# Nanobody designs against a Leptolyngbya CopG/Arc/MetJ family protein

The target was a CopG/Arc/MetJ family transcriptional regulator from Leptolyngbya, possibly a single domain of it.

Target sequence: MALNSEQQEFIQARVESGQYKNADEVVDAAFKLLEKREQYDRWLKDAREDVQVGLAELHRGEGVDGEVVIAQLRDKIAKARGTRE

Starting nanobody, numbered sequentially along the chain: QVQLQESGGGLVQAGGSLRLSCAASGRTFSILVMGWFRKAPGKEREFVAAILWSDGSTYYADSVKGRFAFSRDNAKNTVYLQMNSLKPEDTAVYYCVALAVDEDELDDEDDFAYWGQGTQVTVSS

Modelled complex:
């Protein structure tokens, strides 16, 4: 894969600054950040869908306590990240 | 971190109106739900209203339905609770709540629920 001059300068500046040992470390860090961003985007999408469903159920007036629904939605968001298993 | 700022509380006579505001601020975050709870002395905290951020759908506790109107300003991450036909039993500290995801806090310690400090509403007879 060929890198353009802007990309090469980006990598080289970070190695020359001492932030990274070599170009491979800059690339590895960039891929890890991209992966984290993709995980965040998937999680956010899932959280929005779960919240929409939960509030729609509350809106239909099935006697559901709004505080319980809010707490359940919070827990769904946390579980989607794997923080509350 | 998401921070919530409430305003608009105060003293009002029965039958009167007040408008509460809650503004969410912080770095990069996405709001999923905003809502209001209230706490009166000697009572448990009570759900008042919620709004789904994606489409603006609203839900109200039966005790306030028809009297309170919840709205939002997406550009300012702000919600408003218009409280009409107020009764002495509406006297409480009103708390804003947000369910939000902070893009910069992807660790395990984010609890996703953010609460304001509360604003006192007192309705005299």

All structures and changes in binding described here were computed, not measured in the lab.

## The three binding loops

The first mutant changed the binder's CDR1 with Ser30 to Gln, Leu32 to Asn and Val33 to Ile, and was predicted to bind more loosely than the starting design. Neither could be placed confidently on the target, so contacts offered no explanation. The starting design remained the template, the best design so far.

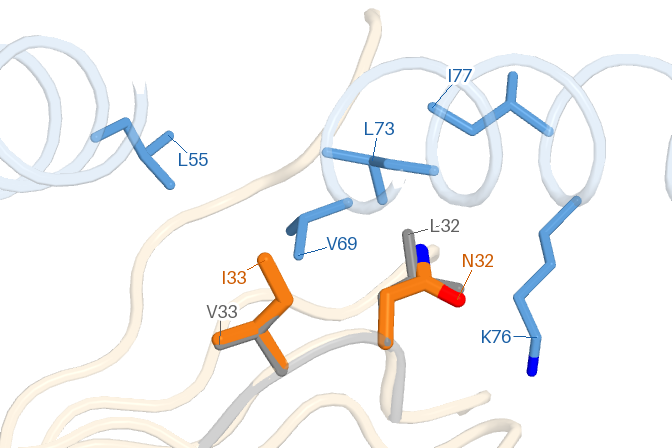
Leu32 to Asn and Val33 to Ile near target Leu55, Leu73 and Ile77, with the old binder overlaid on the new pose (old side chains gray, new ones orange, target residues blue). In every panel, a dashed line is a polar contact in that particular model; the description keeps to bonds found in a majority of the models.

After Tyr59 to Ile in CDR2 and Glu109 to Ile in CDR3, the predicted affinity was lower. Trading an aromatic ring and an acid for branched hydrocarbons left the binding mode unresolved, and both mutations were dropped.

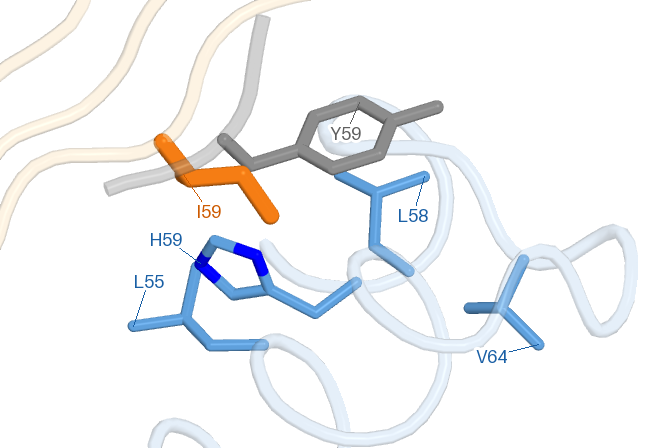
Tyr59 to Ile with target Leu55, Leu58, His59 and Val64.

When Leu32 to Glu, Thr58 to His and Phe112 to Trp were introduced, one in each CDR, predicted binding declined. Again there was no reliable pose from which to read a cause, and the template stayed unchanged.

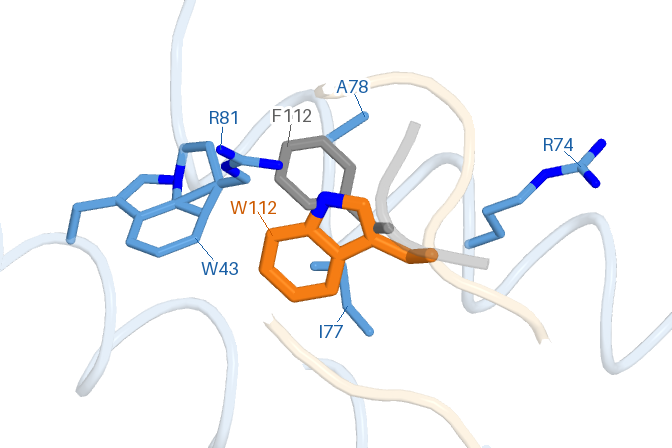
Phe112 to Trp with target Trp43, Arg74, Ile77 and Arg81.

## CDR3 and the target's aromatic surface

For Leu52 to Asn in CDR2, with Glu103 to Ile and Phe112 to Tyr in CDR3, the prediction was improved binding. A defined pose now emerged. Asn52 lay against target Leu55, and Ile103 against target Lys36, Arg37 and Tyr40. Tyr112 rested on target Ile77 and Arg81 and hydrogen-bonded to that arginine. Tyrosine can offer both a flat packing face and a polar tip, which may have suited this mixed surface, but the three mutations could not be credited separately. This mutant became the template.

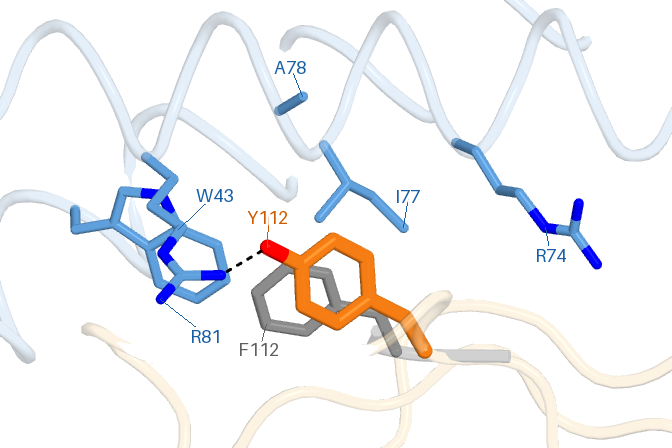
Phe112 to Tyr with target Trp43, Ile77, Ala78 and Arg81.

Val33 to Met in CDR1 and Glu105 to Trp in CDR3 appeared to leave the computed affinity much higher. Val33 had touched only target Val51, whereas the longer, flexible methionine also reached target Leu55 and Ile70. Glu105 had made no lasting contact, but the tryptophan lay against target Lys36 and Tyr40, where an indole can cover both a lysine's hydrocarbon stem and another ring.

Nearby, binder Tyr112 gained target Trp43 and Ala78, Ile103 let go of target Lys36 and Arg37, and the backbone hydrogen bond to target Tyr40 passed from binder Val101 to Asp102. Added nonpolar packing at both mutated sites was a plausible cause of the gain, and both mutations were carried forward.

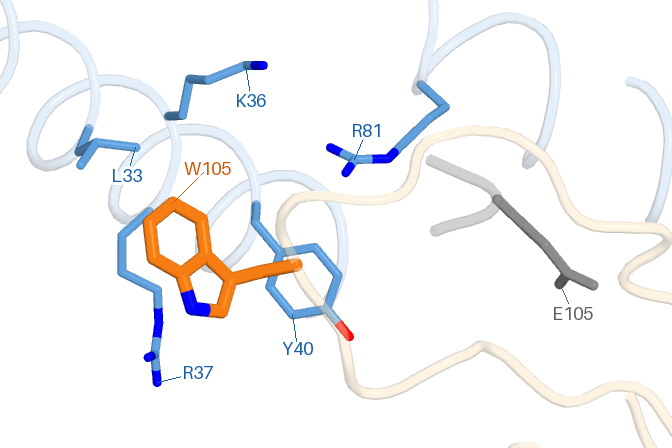
Glu105 to Trp with target Leu33, Lys36, Arg37 and Tyr40, the old binder overlaid on the new pose.

## The surfaces around target Leu73 and Val51

The mutant with Leu99 to Ser and Ala113 to Tyr, both in CDR3, was predicted to bind far more loosely than the template. Leu99 had sat against target Leu73 and Ala113 against target Arg74, but the mutant had no dependable pose. Serine may have left a hydrophobic contact unfilled, or tyrosine may have crowded a site that suited a methyl group. Neither was kept.

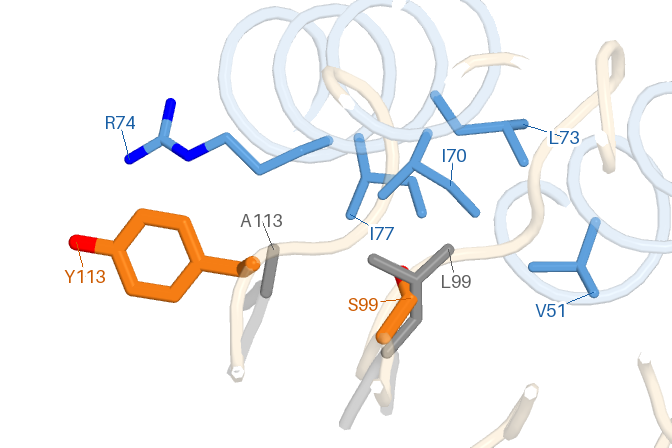
Leu99 to Ser and Ala113 to Tyr, overlaid on the template's pose, with target Ile70, Leu73 and Arg74.

After Leu32 to Ile in CDR1, with Asp55 to Ser and Tyr59 to Leu in CDR2, the predicted affinity was much lower, and the mutant was set aside. The binder shifted on the target. Leu32 had contacted target Val51, and Ile32 added target Trp43, Leu44, Ala47 and Arg48. Position 55 only grazed target Gln52 in either form. Leu59 kept target Leu55 and His59 and added Ala56, but could not make the tyrosine's hydrogen bond to Gln52.

New hydrogen bonds formed to target Arg48, while binder Phe37 left target Glu67, Asn52 left target Leu55, and Asp102 lost its bond to target Tyr40. The extra CDR1 contacts apparently did not make up for what was lost.

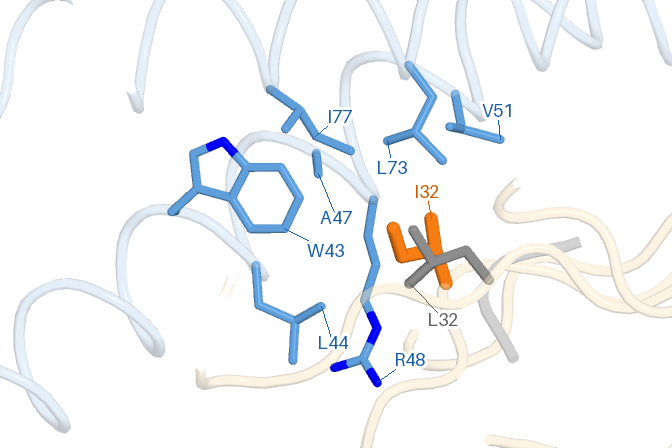
Leu32 to Ile with target Trp43, Leu44, Ala47, Arg48 and Val51.

When Leu32 to Ile was instead combined with Asp108 to Leu and Asp111 to Ser in CDR3, predicted binding declined sharply. Ile32 touched target Arg48 as well as Val51. Leu108 packed against target Tyr40 and Arg81, where the aspartate had only brushed Arg81, and Ser111 lost the backbone hydrogen bond to target Arg74. Removing acids near these arginines may have cost more than the packing returned, though the isoleucine could also have been responsible. The template stood.

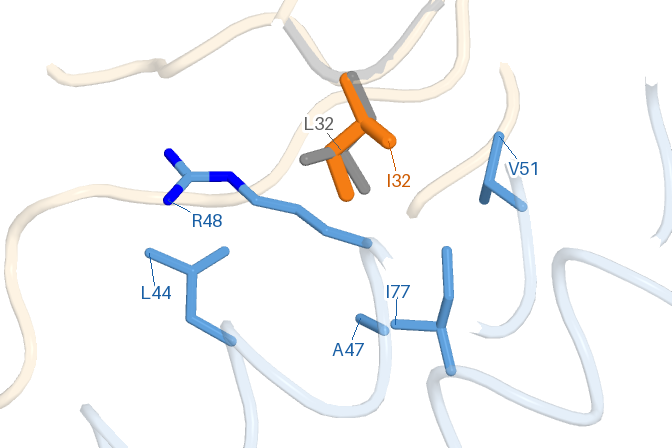
Leu32 to Ile with target Ala47, Arg48 and Val51.

For Leu99 to Asn, Leu106 to Ile and Asp107 to Glu, all in CDR3, the prediction was much poorer binding. The pose became uncertain, and the mutations were discarded. Leu106 had had no stable partner and Asp107 had barely reached target Arg81. That left the polar replacement of Leu99, against target Leu73, as the likeliest cause.

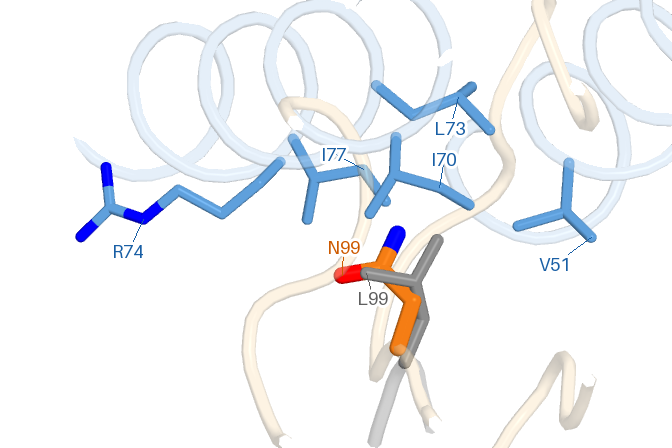
Leu99 to Asn, overlaid on the template's pose, with target Val51, Ile70, Leu73 and Arg74.

Leu99 to Ile and Ile103 to Tyr seemed to leave the computed affinity about where it was. Ile99 preserved the contact with target Leu73, as might be expected of a hydrophobic residue of the same size. Position 103 only skimmed target Tyr40 with either side chain. Binder Leu32 picked up target Ala47 while Phe37 lost target Glu67, and the template was retained.

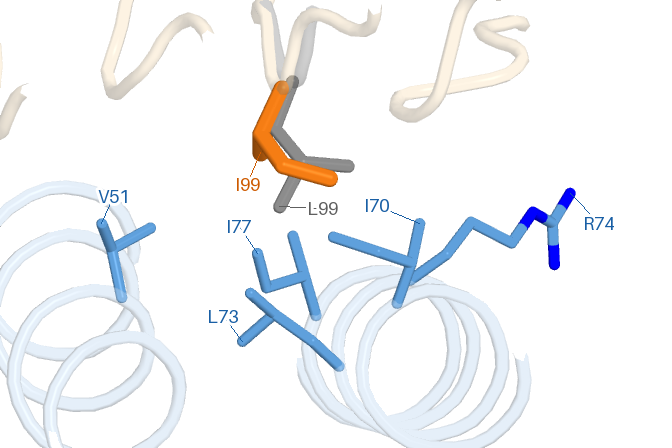
Leu99 to Ile with target Val51, Ile70, Leu73 and Arg74.

The mutant with Asn52 to Asp and Asp55 to Tyr in CDR2, plus Leu99 to Trp, was predicted to be a far looser binder than the template. It had no settled pose and was not kept. Asn52 had hydrogen-bonded to target Gln52 and packed against target Leu55, a setting that might disfavor a charge, while Asp55 had been peripheral. Tryptophan may have been too bulky beside target Leu73. Together, the position 99 mutants suggested a need for a medium-sized aliphatic residue, although none changed that position alone.

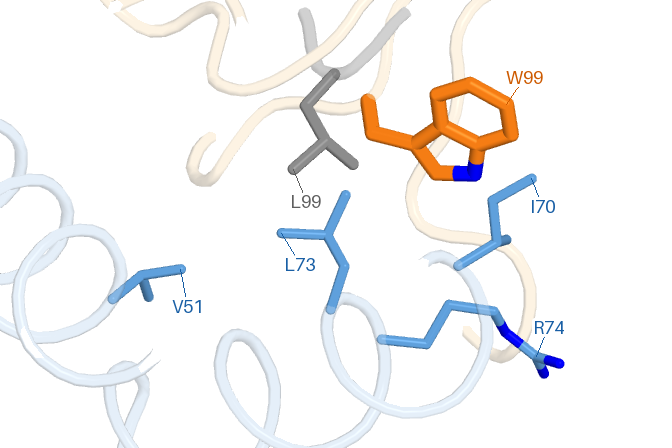
Leu99 to Trp with target Val51, Ile70, Leu73 and Arg74.

## The regions around target Arg48 and Arg81

After Thr28 to Asn and Ser30 to Ile in CDR1, with Ser54 to Trp in CDR2, the predicted affinity was higher. Position 28 stayed out of steady contact. Both serines had only just reached target Arg48. Ile30 now also brushed target Tyr40 and Leu44, and Trp54 packed against Arg48, a favorable type of pairing between an aromatic ring and an arginine. Binder Tyr59 gained target Ala56, and the backbone of Tyr60 formed a hydrogen bond to target His59. Trp54 was the most evident contributor, but was not tested alone. All three mutations entered the template.

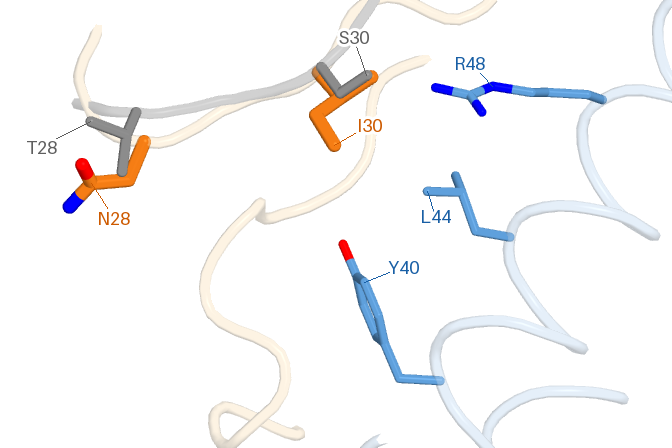
Ser30 to Ile and Thr28 to Asn with target Tyr40, Leu44 and Arg48.

When Leu32 to Ile, Leu106 to Glu and Tyr112 to Phe were introduced, predicted binding declined. Ile32 again added target Arg48 to Val51. Position 106 swapped faint contact with target Leu33 and Lys36 for faint contact with Arg81. Phe112 kept the tyrosine's partners, target Trp43, Arg74, Ile77 and Ala78, and added Arg81.

Elsewhere, binder Trp105 lost target Lys36, while Met33 gained target Ile70 and the Ile103 backbone bonded to target Tyr40. These contacts did not readily explain the decline, though every mutant carrying Ile32 had now fared worse than its template. The mutations were dropped.

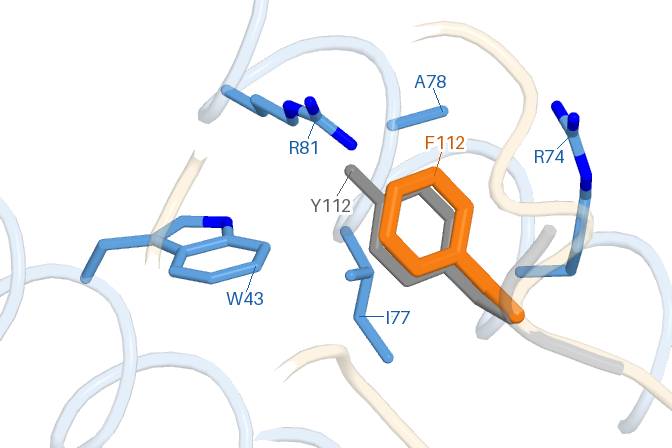
Tyr112 to Phe with target Trp43, Arg74, Ile77, Ala78 and Arg81.

For Asn52 to Gly, Trp105 to Ser and Tyr112 to Ser, the prediction was much poorer binding. In the template, Trp105 had covered target Leu33, Lys36, Arg37 and Tyr40, with a backbone hydrogen bond to Arg81. Ser105 merely grazed Arg81. Ser112 kept only marginal contact with target Arg74 and Ile77, and Gly52 hardly reached target Leu55.

Binder Asp102 and Asp107 also lost their backbone bonds to the target, and Trp115 left target Glu67. New packing by binder Leu32 and Trp54 apparently could not replace the surface that the two CDR3 aromatics had buried, and the template stood.

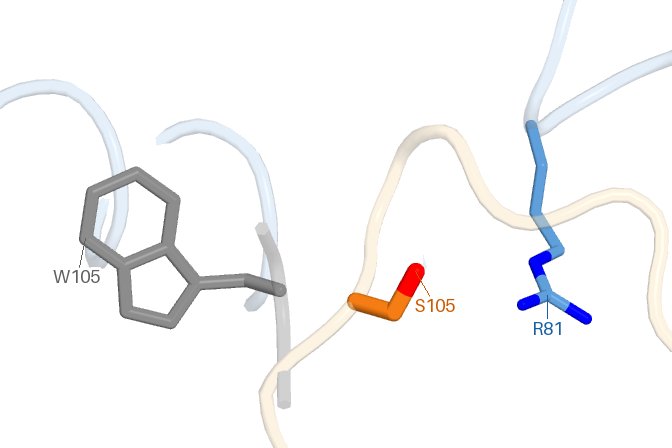
Trp105 to Ser with target Arg81, the old binder overlaid on the new pose.

Trp54 to Asp, Asp108 to Glu and Ala113 to Trp appeared to leave the computed affinity much lower. Asp54 stayed against target Arg48 and formed a salt bridge with it, while Glu108 had a backbone hydrogen bond to target Arg81 in place of the aspartate's salt bridge. Trp113 extended the alanine's contact with target Arg74 to Ile70 and Leu73, but binder Tyr112 lost Arg74 and Trp115 lost target Glu67. The large ring may have displaced its neighbors, which would also fit the earlier Ala113 to Tyr mutant. None of the three was kept.

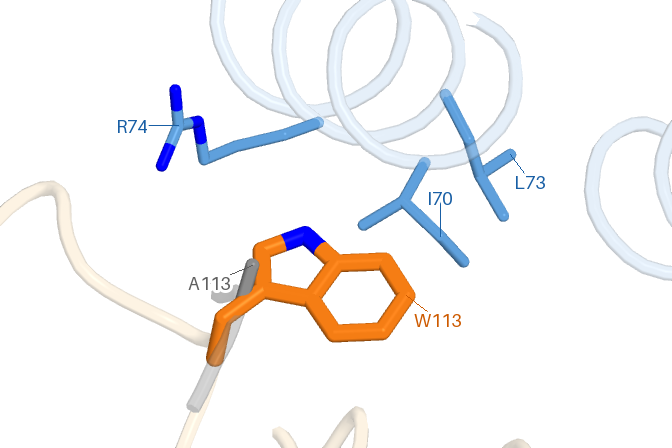
Ala113 to Trp with target Ile70, Leu73 and Arg74.

The mutant with Ile51 to Arg in CDR2 and Leu106 to Ile in CDR3 was predicted to bind about as well as the template, which it did not replace. Position 51 barely reached target Leu55 in either form, and Ile106 gave up only faint contacts with target Leu33 and Lys36. Binder Tyr59 lost target Ala56 and Tyr60 lost its bond to target His59, suggesting that these recently gained contacts mattered little.

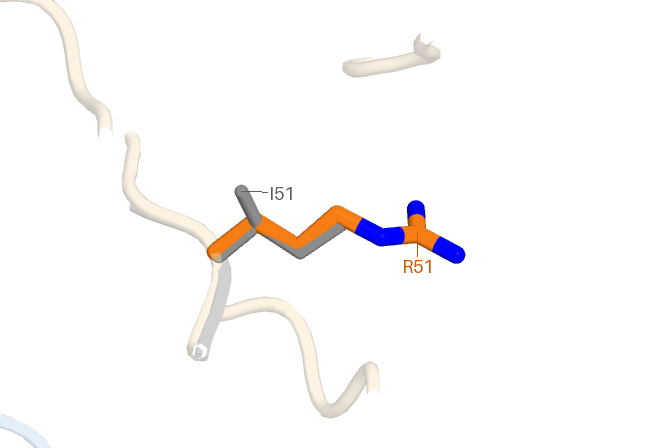
Ile51 to Arg, with no target residue near enough to be drawn.

## The interface as a whole

The best design carried Thr28 to Asn, Ser30 to Ile, Val33 to Met, Leu52 to Asn, Ser54 to Trp, Glu103 to Ile, Glu105 to Trp and Phe112 to Tyr. It had a confidently modelled interface and was predicted to bind far better than the starting nanobody.

Final sequence: QVQLQESGGGLVQAGGSLRLSCAASGRNFIILMMGWFRKAPGKEREFVAAINWWDGSTYYADSVKGRFAFSRDNAKNTVYLQMNSLKPEDTAVYYCVALAVDIDWLDDEDDYAYWGQGTQVTVSS

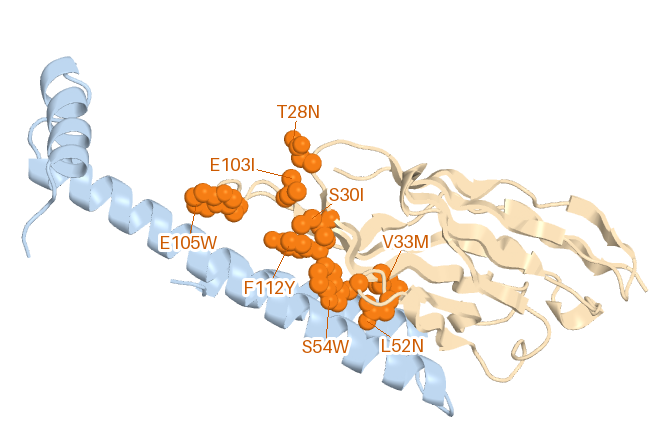
The final complex, with the target pale blue, the binder pale orange and side chains that differ from the start shown as orange spheres.

The predictions favored a binder that covered the target's helices with nonpolar and aromatic side chains. In CDR3, that meant large rings at 105, against target Leu33, Lys36, Arg37 and Tyr40, and at 112, against target Trp43, Arg74, Ile77 and Ala78. It also meant leucine or isoleucine at 99 against target Leu73, a small residue at 113 beside target Arg74, and Asp108 paired with target Arg81.

In the other loops, the favored residues were Leu32 and Met33 over target Val51, Asn52 and Tyr59 at target Leu55, and Trp54 on target Arg48. The binder's framework contributed too, though it was never varied: Phe37 and Trp115 met target Glu67 and Ile70, Arg45 formed a salt bridge with Glu67, and Phe47 lay on target Leu58. Binder Glu44 remained close to the like-charged target Asp65. Binder positions 51, 103 and 106 tolerated the substitutions seen in the neutral mutants.

The predictions argued against polar or oversized residues at binder position 99, large rings at 113, isoleucine at 32, and stripping the aromatics from 105 and 112. Since every mutant combined several mutations, these preferences remained inferences. A new salt bridge or broader packing at one site did not ensure better predicted binding, particularly when established contacts were lost elsewhere.